# Substitutions in a nanobody designed against a TusA family sulfurtransferase

The target was a sulfurtransferase TusA family protein from Glaesserella sp.

Target sequence: MEYQLDLSDYRCPLPVLMTKRALHSLMPGERLSVIVRHDVSLNDFALLCEKIGARLLQSECLNNGKWTLQFELQAVSSD

Starting nanobody, numbered sequentially along the chain: QVQLQESGGGLVQAGGSLRLSCTASGRTSRIFYMGWFRQAPGKDREFVAAIDLGDGSTDNAGSVKGRFTISRDNAKNTVYLQMNSLKPEDTAVYYCAALTLIMRRTITPYIYWGQGTQVTVSS

The predicted pose of the binder on its target:
């Protein structure tokens, strides 16, 4: 299943915090598409993925100065 | 519905300290972060600090890092902001915030706000 989350109205650090909570609510293998402002730190999202066990599958710069980020929660047996 | 009640604001001299409190009531089970924002006259509301009510991790704005500490008492549904080494630039209305998500196919973020408490730091 794939979920949608528009965070383009929020500034740092809210997009990362909201994405973290959304990913924690998913089942392994589920996906999340997030819209964020262009000025977010993609490194912060990369660090989040490492911590949670998710992958950033795709990032796409939109014409209106925003990013679409697609995450997948990995199916792992860690803890 | 969530209600937020703030306390602890006031007037303090530069270098001084204040402790803000915010208690949440109502449907608090959906709150995953609580925190503080502030707004000075003529400026946008800006993030100050937040705490994850589940794992206790904190985030602080760079401008207050090392000076402000956010903490929680989950039994009381209360978060605290300890503000040390206050500067005149910290003068603002401080708003408590509670962050929720409605988990549907389109996930809806929502933020509940308190009424604000004035903090004034004189030189």

All structures and effects on binding described here were computed, not measured.

## Thr106Ser/Pro109Val

In the binder's CDR3, Thr106 grazed target Gln4, while Pro109 sat against target Leu5, Leu7, Tyr10 and Met18. Predicted affinity was lower, so the starting design remained the parent sequence, the best so far and the basis for comparison. Ser106 stayed peripheral, Val109 reached only Leu5 and Met18, and binder Arg105 lost its backbone hydrogen bond to Gln4. Proline's rigid ring may both fill this hydrophobic patch and brace the loop.

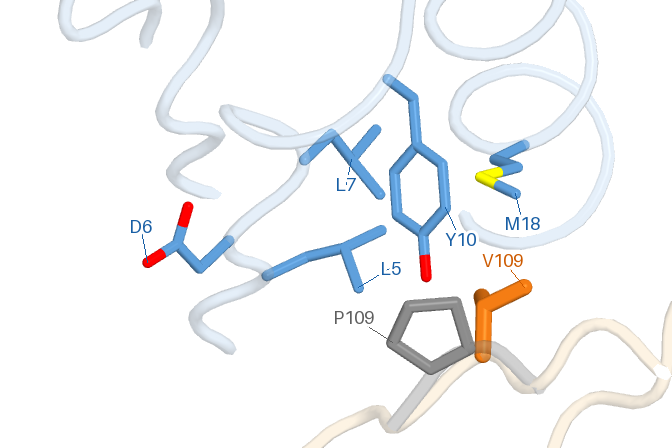
Pro109Val near target Leu5, Leu7, Tyr10 and Met18, with the old side chain gray, the new one orange and target residues blue. In every panel, a dashed line is a polar contact in that particular model; only those that persist from model to model count as bonds in the text.

## Met103Gln/Pro109Tyr

Binder Met103 lay against target Ala22 and Ser25, and Pro109 occupied the hydrophobic patch. This variant was predicted to bind far worse and was dropped. It could not be placed reliably on the target. Tyrosine may have been too bulky, or glutamine too polar.

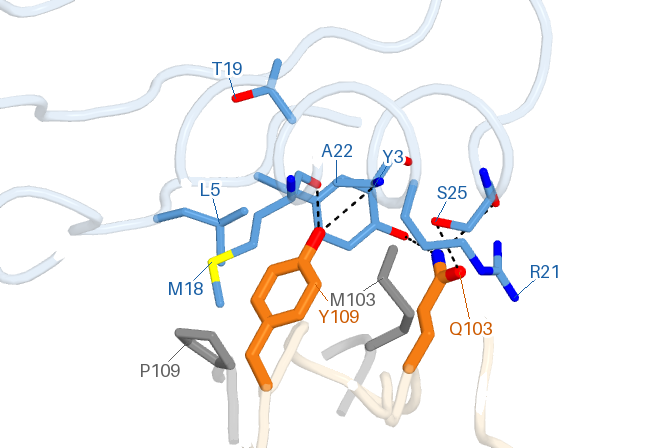
Pro109Tyr and Met103Gln near target Leu5, Met18, Ala22 and Ser25.

## Tyr33Asn/Leu99Met/Ile102Thr/Arg104Gly

Binder Tyr33, in CDR1, contacted target Leu17. In CDR3, Leu99 met target Leu14 and Met18, Ile102 had no consistent partner, and Arg104 brushed target Tyr3. The variant was much less likely to bind, by the model, and was discarded. Its binding geometry was uncertain. Replacing branched leucine with flexible methionine may have loosened the hydrophobic fit, but no substitution was tested alone.

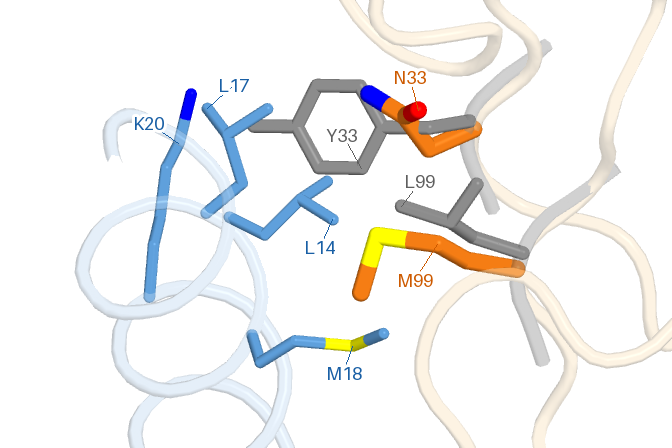
Leu99Met and Tyr33Asn laid onto the parent's pose, near target Leu14, Leu17 and Met18.

## Thr106Ile/Thr108Ile

Binder Thr106 only skimmed target Gln4, and Thr108 made no lasting contact. With both replaced, predicted affinity was higher, and this variant became the parent sequence. Neither isoleucine gained a partner. Elsewhere, binder Met103 picked up target Tyr3, while Ile111 lost target Met18. These small shifts do not explain the gain.

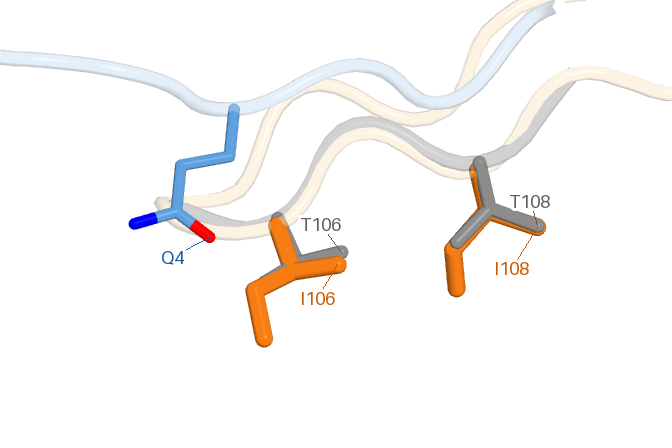
Thr106Ile and Thr108Ile with target Gln4.

## Phe32Pro/Ser57Thr/Ile107Leu/Ile111Leu

Binder Phe32 rested on target Met18 and Arg21, and Ser57, in CDR2, hydrogen-bonded to target Lys20. Ile107 contacted target Tyr3 and Leu5 and paired its backbone with Gln4, while Ile111 met target Tyr10. Predicted affinity was far lower, and the parent was kept. No dependable complex emerged. Proline removed an aromatic surface and may have distorted CDR1, though the subtler substitutions could also have contributed.

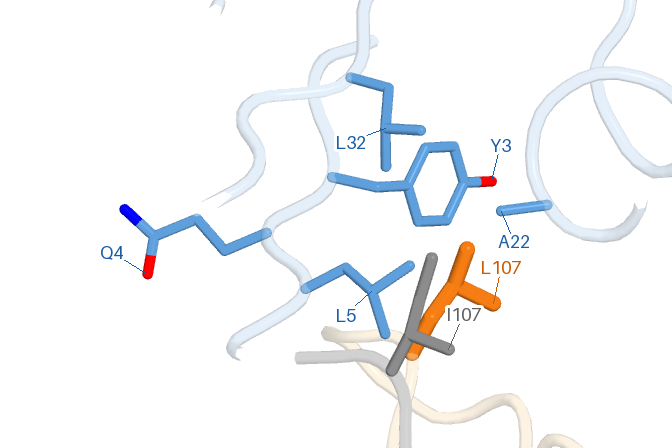
Ile107Leu near target Tyr3, Gln4 and Leu5.

## Tyr33Trp/Leu101Pro/Ile107Leu/Tyr110Phe

Binder Tyr33 touched target Leu17 and hydrogen-bonded to Lys20, and Leu101 lay across target Met18, Arg21 and Ala22. Ile107 ran beside the target's first strand, while Tyr110 grazed target Tyr10 and Met18. The variant was predicted to bind much worse and was set aside. Its position on the target was unresolved. Proline may have bent CDR3, and leucine favors an extended backbone less than isoleucine does.

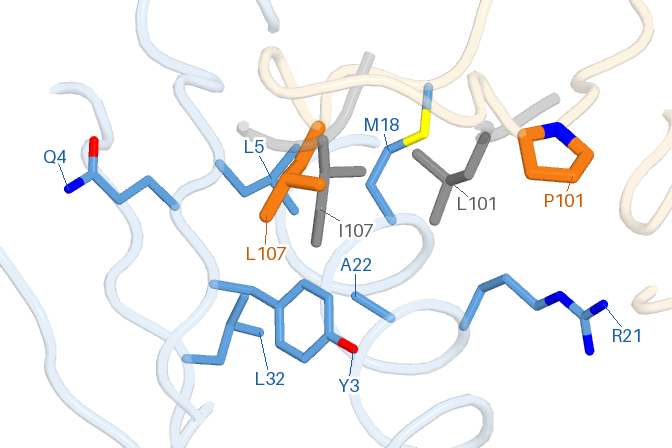
Ile107Leu and Leu101Pro laid onto the parent's pose, near target Tyr3, Leu5, Met18 and Ala22.

## Pro109Ser/Ile111Leu

Binder Pro109 covered the hydrophobic patch, and Ile111 adjoined target Tyr10. By the model, this variant was less likely to bind, so the parent stayed. Leu111 kept its contact, but Ser109 traded proline's packing for a hydrogen bond to Tyr10. Binder Tyr33 and Asp55 also lost their bonds to target Lys20, and Leu99 lost target Leu14. The new polar bond probably could not repay the lost hydrophobic contact.

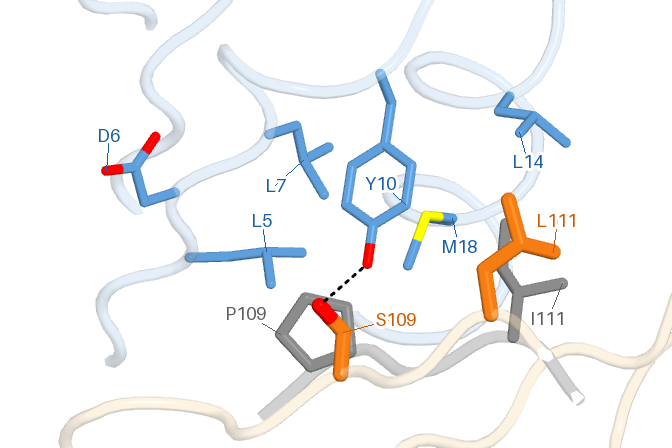
Pro109Ser and Ile111Leu near target Leu5, Leu7, Tyr10 and Met18.

## Phe32Tyr/Tyr33Trp/Leu101Ala/Arg105Asp

Binder Phe32, Tyr33 and Leu101 lined the target helix between Leu17 and Ala22. Arg105 touched target Met1 and paired its backbone with Gln4. The combination had much lower predicted affinity and was not kept. No trustworthy arrangement was found. Alanine may have left a gap against the helix, or the larger aromatics may have crowded it.

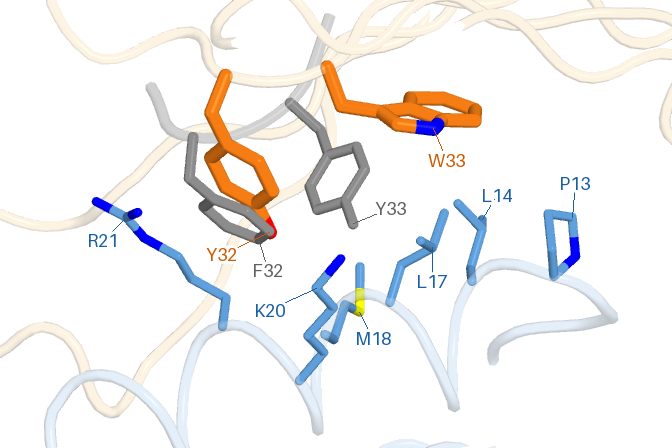
Phe32Tyr and Tyr33Trp near target Leu17, Met18, Lys20 and Arg21.

## Leu101Tyr/Arg104Met/Arg105Asn/Ile106Pro

Binder Leu101 contacted the target helix, Arg105 was backbone-bonded to target Gln4, and Arg104 and Ile106 brushed target Tyr3 and Gln4, respectively. This variant was predicted to bind worse and was dropped. Tyr101 kept leucine's partners, adding target Leu5 and a hydrogen bond to the Met18 backbone. However, Asn105 lost the Gln4 bond, and binder Phe32, Tyr33 and Leu99 each lost an interaction. The larger ring, or proline's backbone constraint, may have displaced neighboring residues.

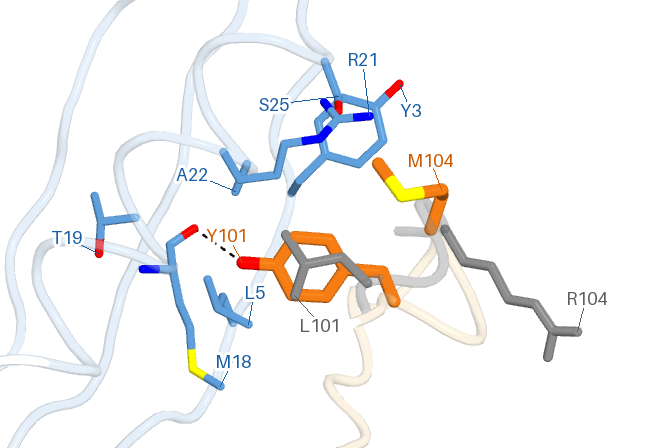
Leu101Tyr and Arg104Met near target Tyr3, Leu5, Met18 and Ala22.

## Leu101Gly/Pro109Ser

Binder Leu101 and Pro109 both contacted target Met18, one also reaching Ala22 and the other Tyr10. Binding became far less likely, by the model, and the parent was retained. The binder had no well-defined placement. Removing two hydrophobic contacts while making CDR3 more flexible probably undermined the fit.

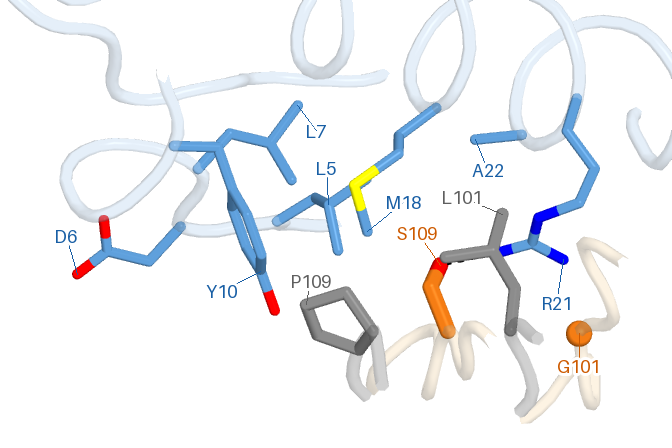
Pro109Ser and Leu101Gly near target Leu5, Tyr10, Met18 and Ala22.

## Asp52Met/Arg104Lys/Arg105Ser/Ile107Tyr

Binder Asp52, in CDR2, formed a salt bridge with target Lys20. Arg104 grazed target Tyr3, while Arg105 and Ile107 both backbone-bonded to Gln4. Predicted affinity was far lower, and the variant was discarded. The binder adopted a different pose: Met52 met target Arg21 and His24, and Lys104 formed a salt bridge and backbone bond with target Glu2. Ser105 and Tyr107 made no stable contact. Losing both the charge pair and the strand pairing probably cost more than the new contacts returned.

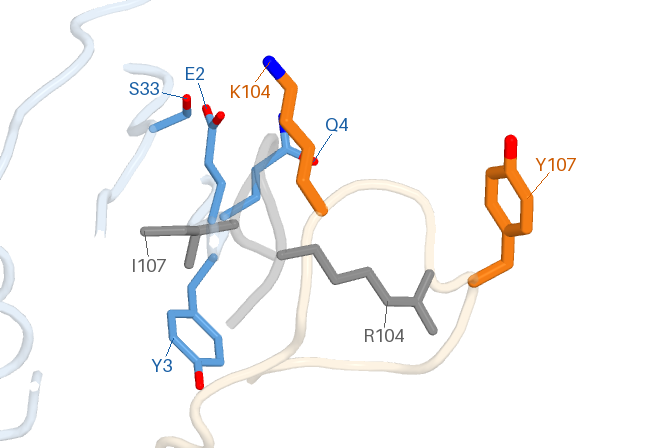
Arg104Lys and Ile107Tyr, with the parent laid onto the new pose, near target Glu2, Tyr3, Gln4 and Ser33.

## Phe32Ile/Met103Ser

Binder Phe32 spanned target Met18 and Arg21, and Met103 reached target Tyr3 and Ser25. The pair was predicted to bind worse, leaving the parent unchanged. Ile32 contacted only Arg21, adding a backbone hydrogen bond, and Ser103 merely skimmed Ser25. Binder Asp52 gained a salt bridge to Arg21, but Leu101 lost Met18. The smaller side chains probably left the helix less well covered.

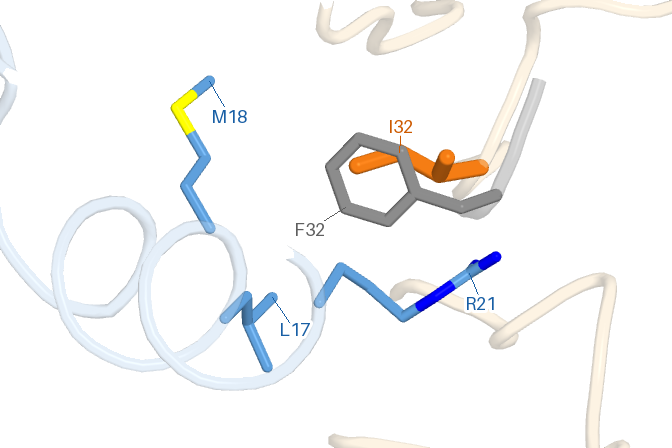
Phe32Ile near target Leu17, Met18 and Arg21.

## Arg105Tyr/Tyr110Arg

Binder Arg105 touched target Met1 and backbone-bonded to Gln4, while Tyr110 lightly met target Tyr10 and Met18. This variant was much less likely to bind, by the model, and was dropped. Tyr105 preserved the backbone bond without the Met1 contact, and Arg110 remained marginal. Binder Tyr33 lost its bond to target Lys20, and Met103 lost target Tyr3. These modest changes do not account for so large a decline.

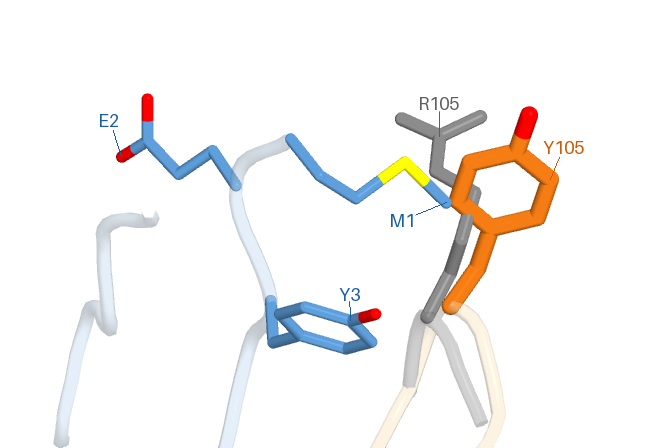
Arg105Tyr near target Met1, Glu2 and Tyr3.

## Ile106Tyr/Pro109Lys

Binder Ile106 lay at the interface edge by target Gln4, and Pro109 in the hydrophobic patch. Predicted affinity was much lower, so the parent stood. No convincing complex was obtained. Placing charged lysine among nonpolar side chains was the likelier cause, consistent with the decline in every variant that replaced Pro109.

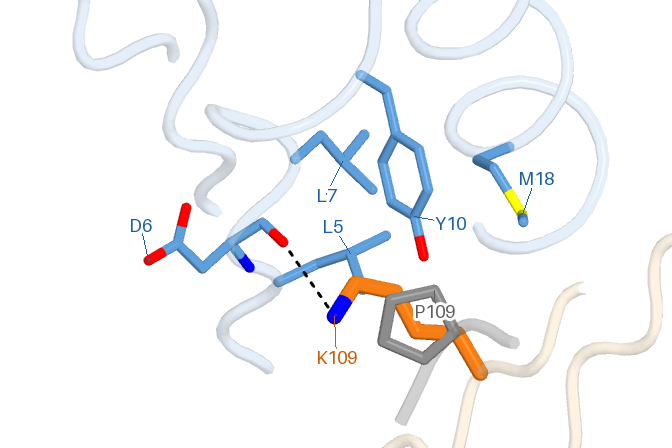
Pro109Lys near target Leu5, Leu7, Tyr10 and Met18.

## Asp59Tyr/Ile102Thr/Arg104Gly/Tyr110Arg

Binder Asp59, in CDR2, only grazed target Leu17. Ile102 had no regular partner, and Arg104 and Tyr110 made glancing contacts. The variant was predicted to bind better and became the parent sequence. Tyr59 lay against Leu17 and hydrogen-bonded to target Lys20, while the other three positions stayed peripheral. Binder Pro109 gained a backbone hydrogen bond to target Tyr10, though Leu99 and Leu101 each lost a contact. Tyrosine's ring and hydroxyl plausibly helped, but its effect was not isolated. The other three substitutions had appeared in poorer variants, so those results had not ruled them out.

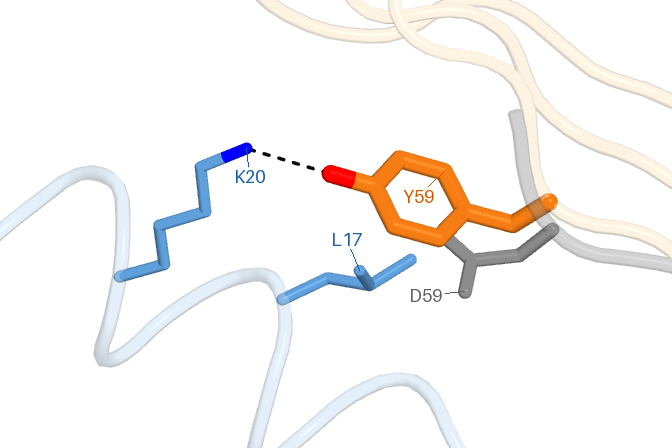
Asp59Tyr near target Leu17 and Lys20.

## Arg30Ser/Ile31Val/Tyr33Asn/Tyr59Arg

Binder Arg30 and Ile31, in CDR1, had no consistent partners. Tyr33 contacted target Leu17 and hydrogen-bonded to its backbone, while Tyr59 engaged Leu17 and Lys20. Predicted affinity was higher, and the substitutions were kept. Ser30 and Val31 remained uninvolved, and Asn33 only brushed Leu17. Arg59 lay against target Pro13 and formed a salt bridge with target Asp44. Binder Ser57 bonded to Lys20, and Leu99 gained target Leu14 and Leu17. The new charge pair and fuller leucine packing may have outweighed the loss of both tyrosines.

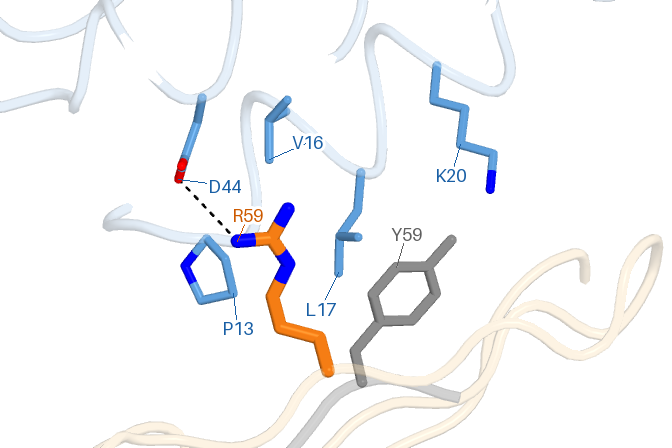
Tyr59Arg near target Pro13, Leu17, Lys20 and Asp44.

## What the predictions favor for this target

The best design carried Arg30Ser/Ile31Val/Tyr33Asn/Asp59Arg/Ile102Thr/Arg104Gly/Thr106Ile/Thr108Ile/Tyr110Arg. It was predicted to bind far better than the starting nanobody, with a confidently modelled interface.

Final sequence: QVQLQESGGGLVQAGGSLRLSCTASGRTSSVFNMGWFRQAPGKDREFVAAIDLGDGSTRNAGSVKGRFTISRDNAKNTVYLQMNSLKPEDTAVYYCAALTLTMGRIIIPRIYWGQGTQVTVSS

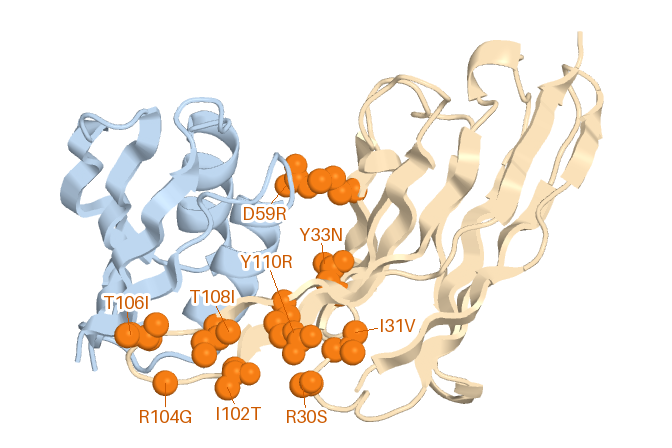
The final complex, with the target pale blue, the binder pale orange and side chains that differ from the start as orange spheres.

The predictions favored hydrophobic coverage of the target helix from Leu14 to Ala22, supplied by binder Phe32, Leu99 and Leu101, with Met103 reaching target Ser25. Framework Phe37 and Phe47 covered target Leu14 and Pro13, although neither was varied. Compact, nonpolar Pro109 suited the patch of target Leu5, Leu7, Tyr10 and Met18, with binder Ile111 alongside. Binder Arg105 and Ile107 paired their backbones with target Gln4.

The favored polar contacts were complementary: binder Asp52, Asp55 and Ser57 around target Lys20, and a long, positive side chain at binder position 59 reaching target Asp44. Binder positions 30, 31, 33, 102, 104, 106, 108 and 110 accepted changes in at least one combination.

Although no substitution was tested alone, the predictions argued against replacing binder Pro109, shrinking or enlarging Phe32 and Leu101, removing the Asp52 charge, or altering Arg105 and Ile107. New hydrogen bonds generally did not compensate when the hydrophobic packing or strand pairing was disturbed.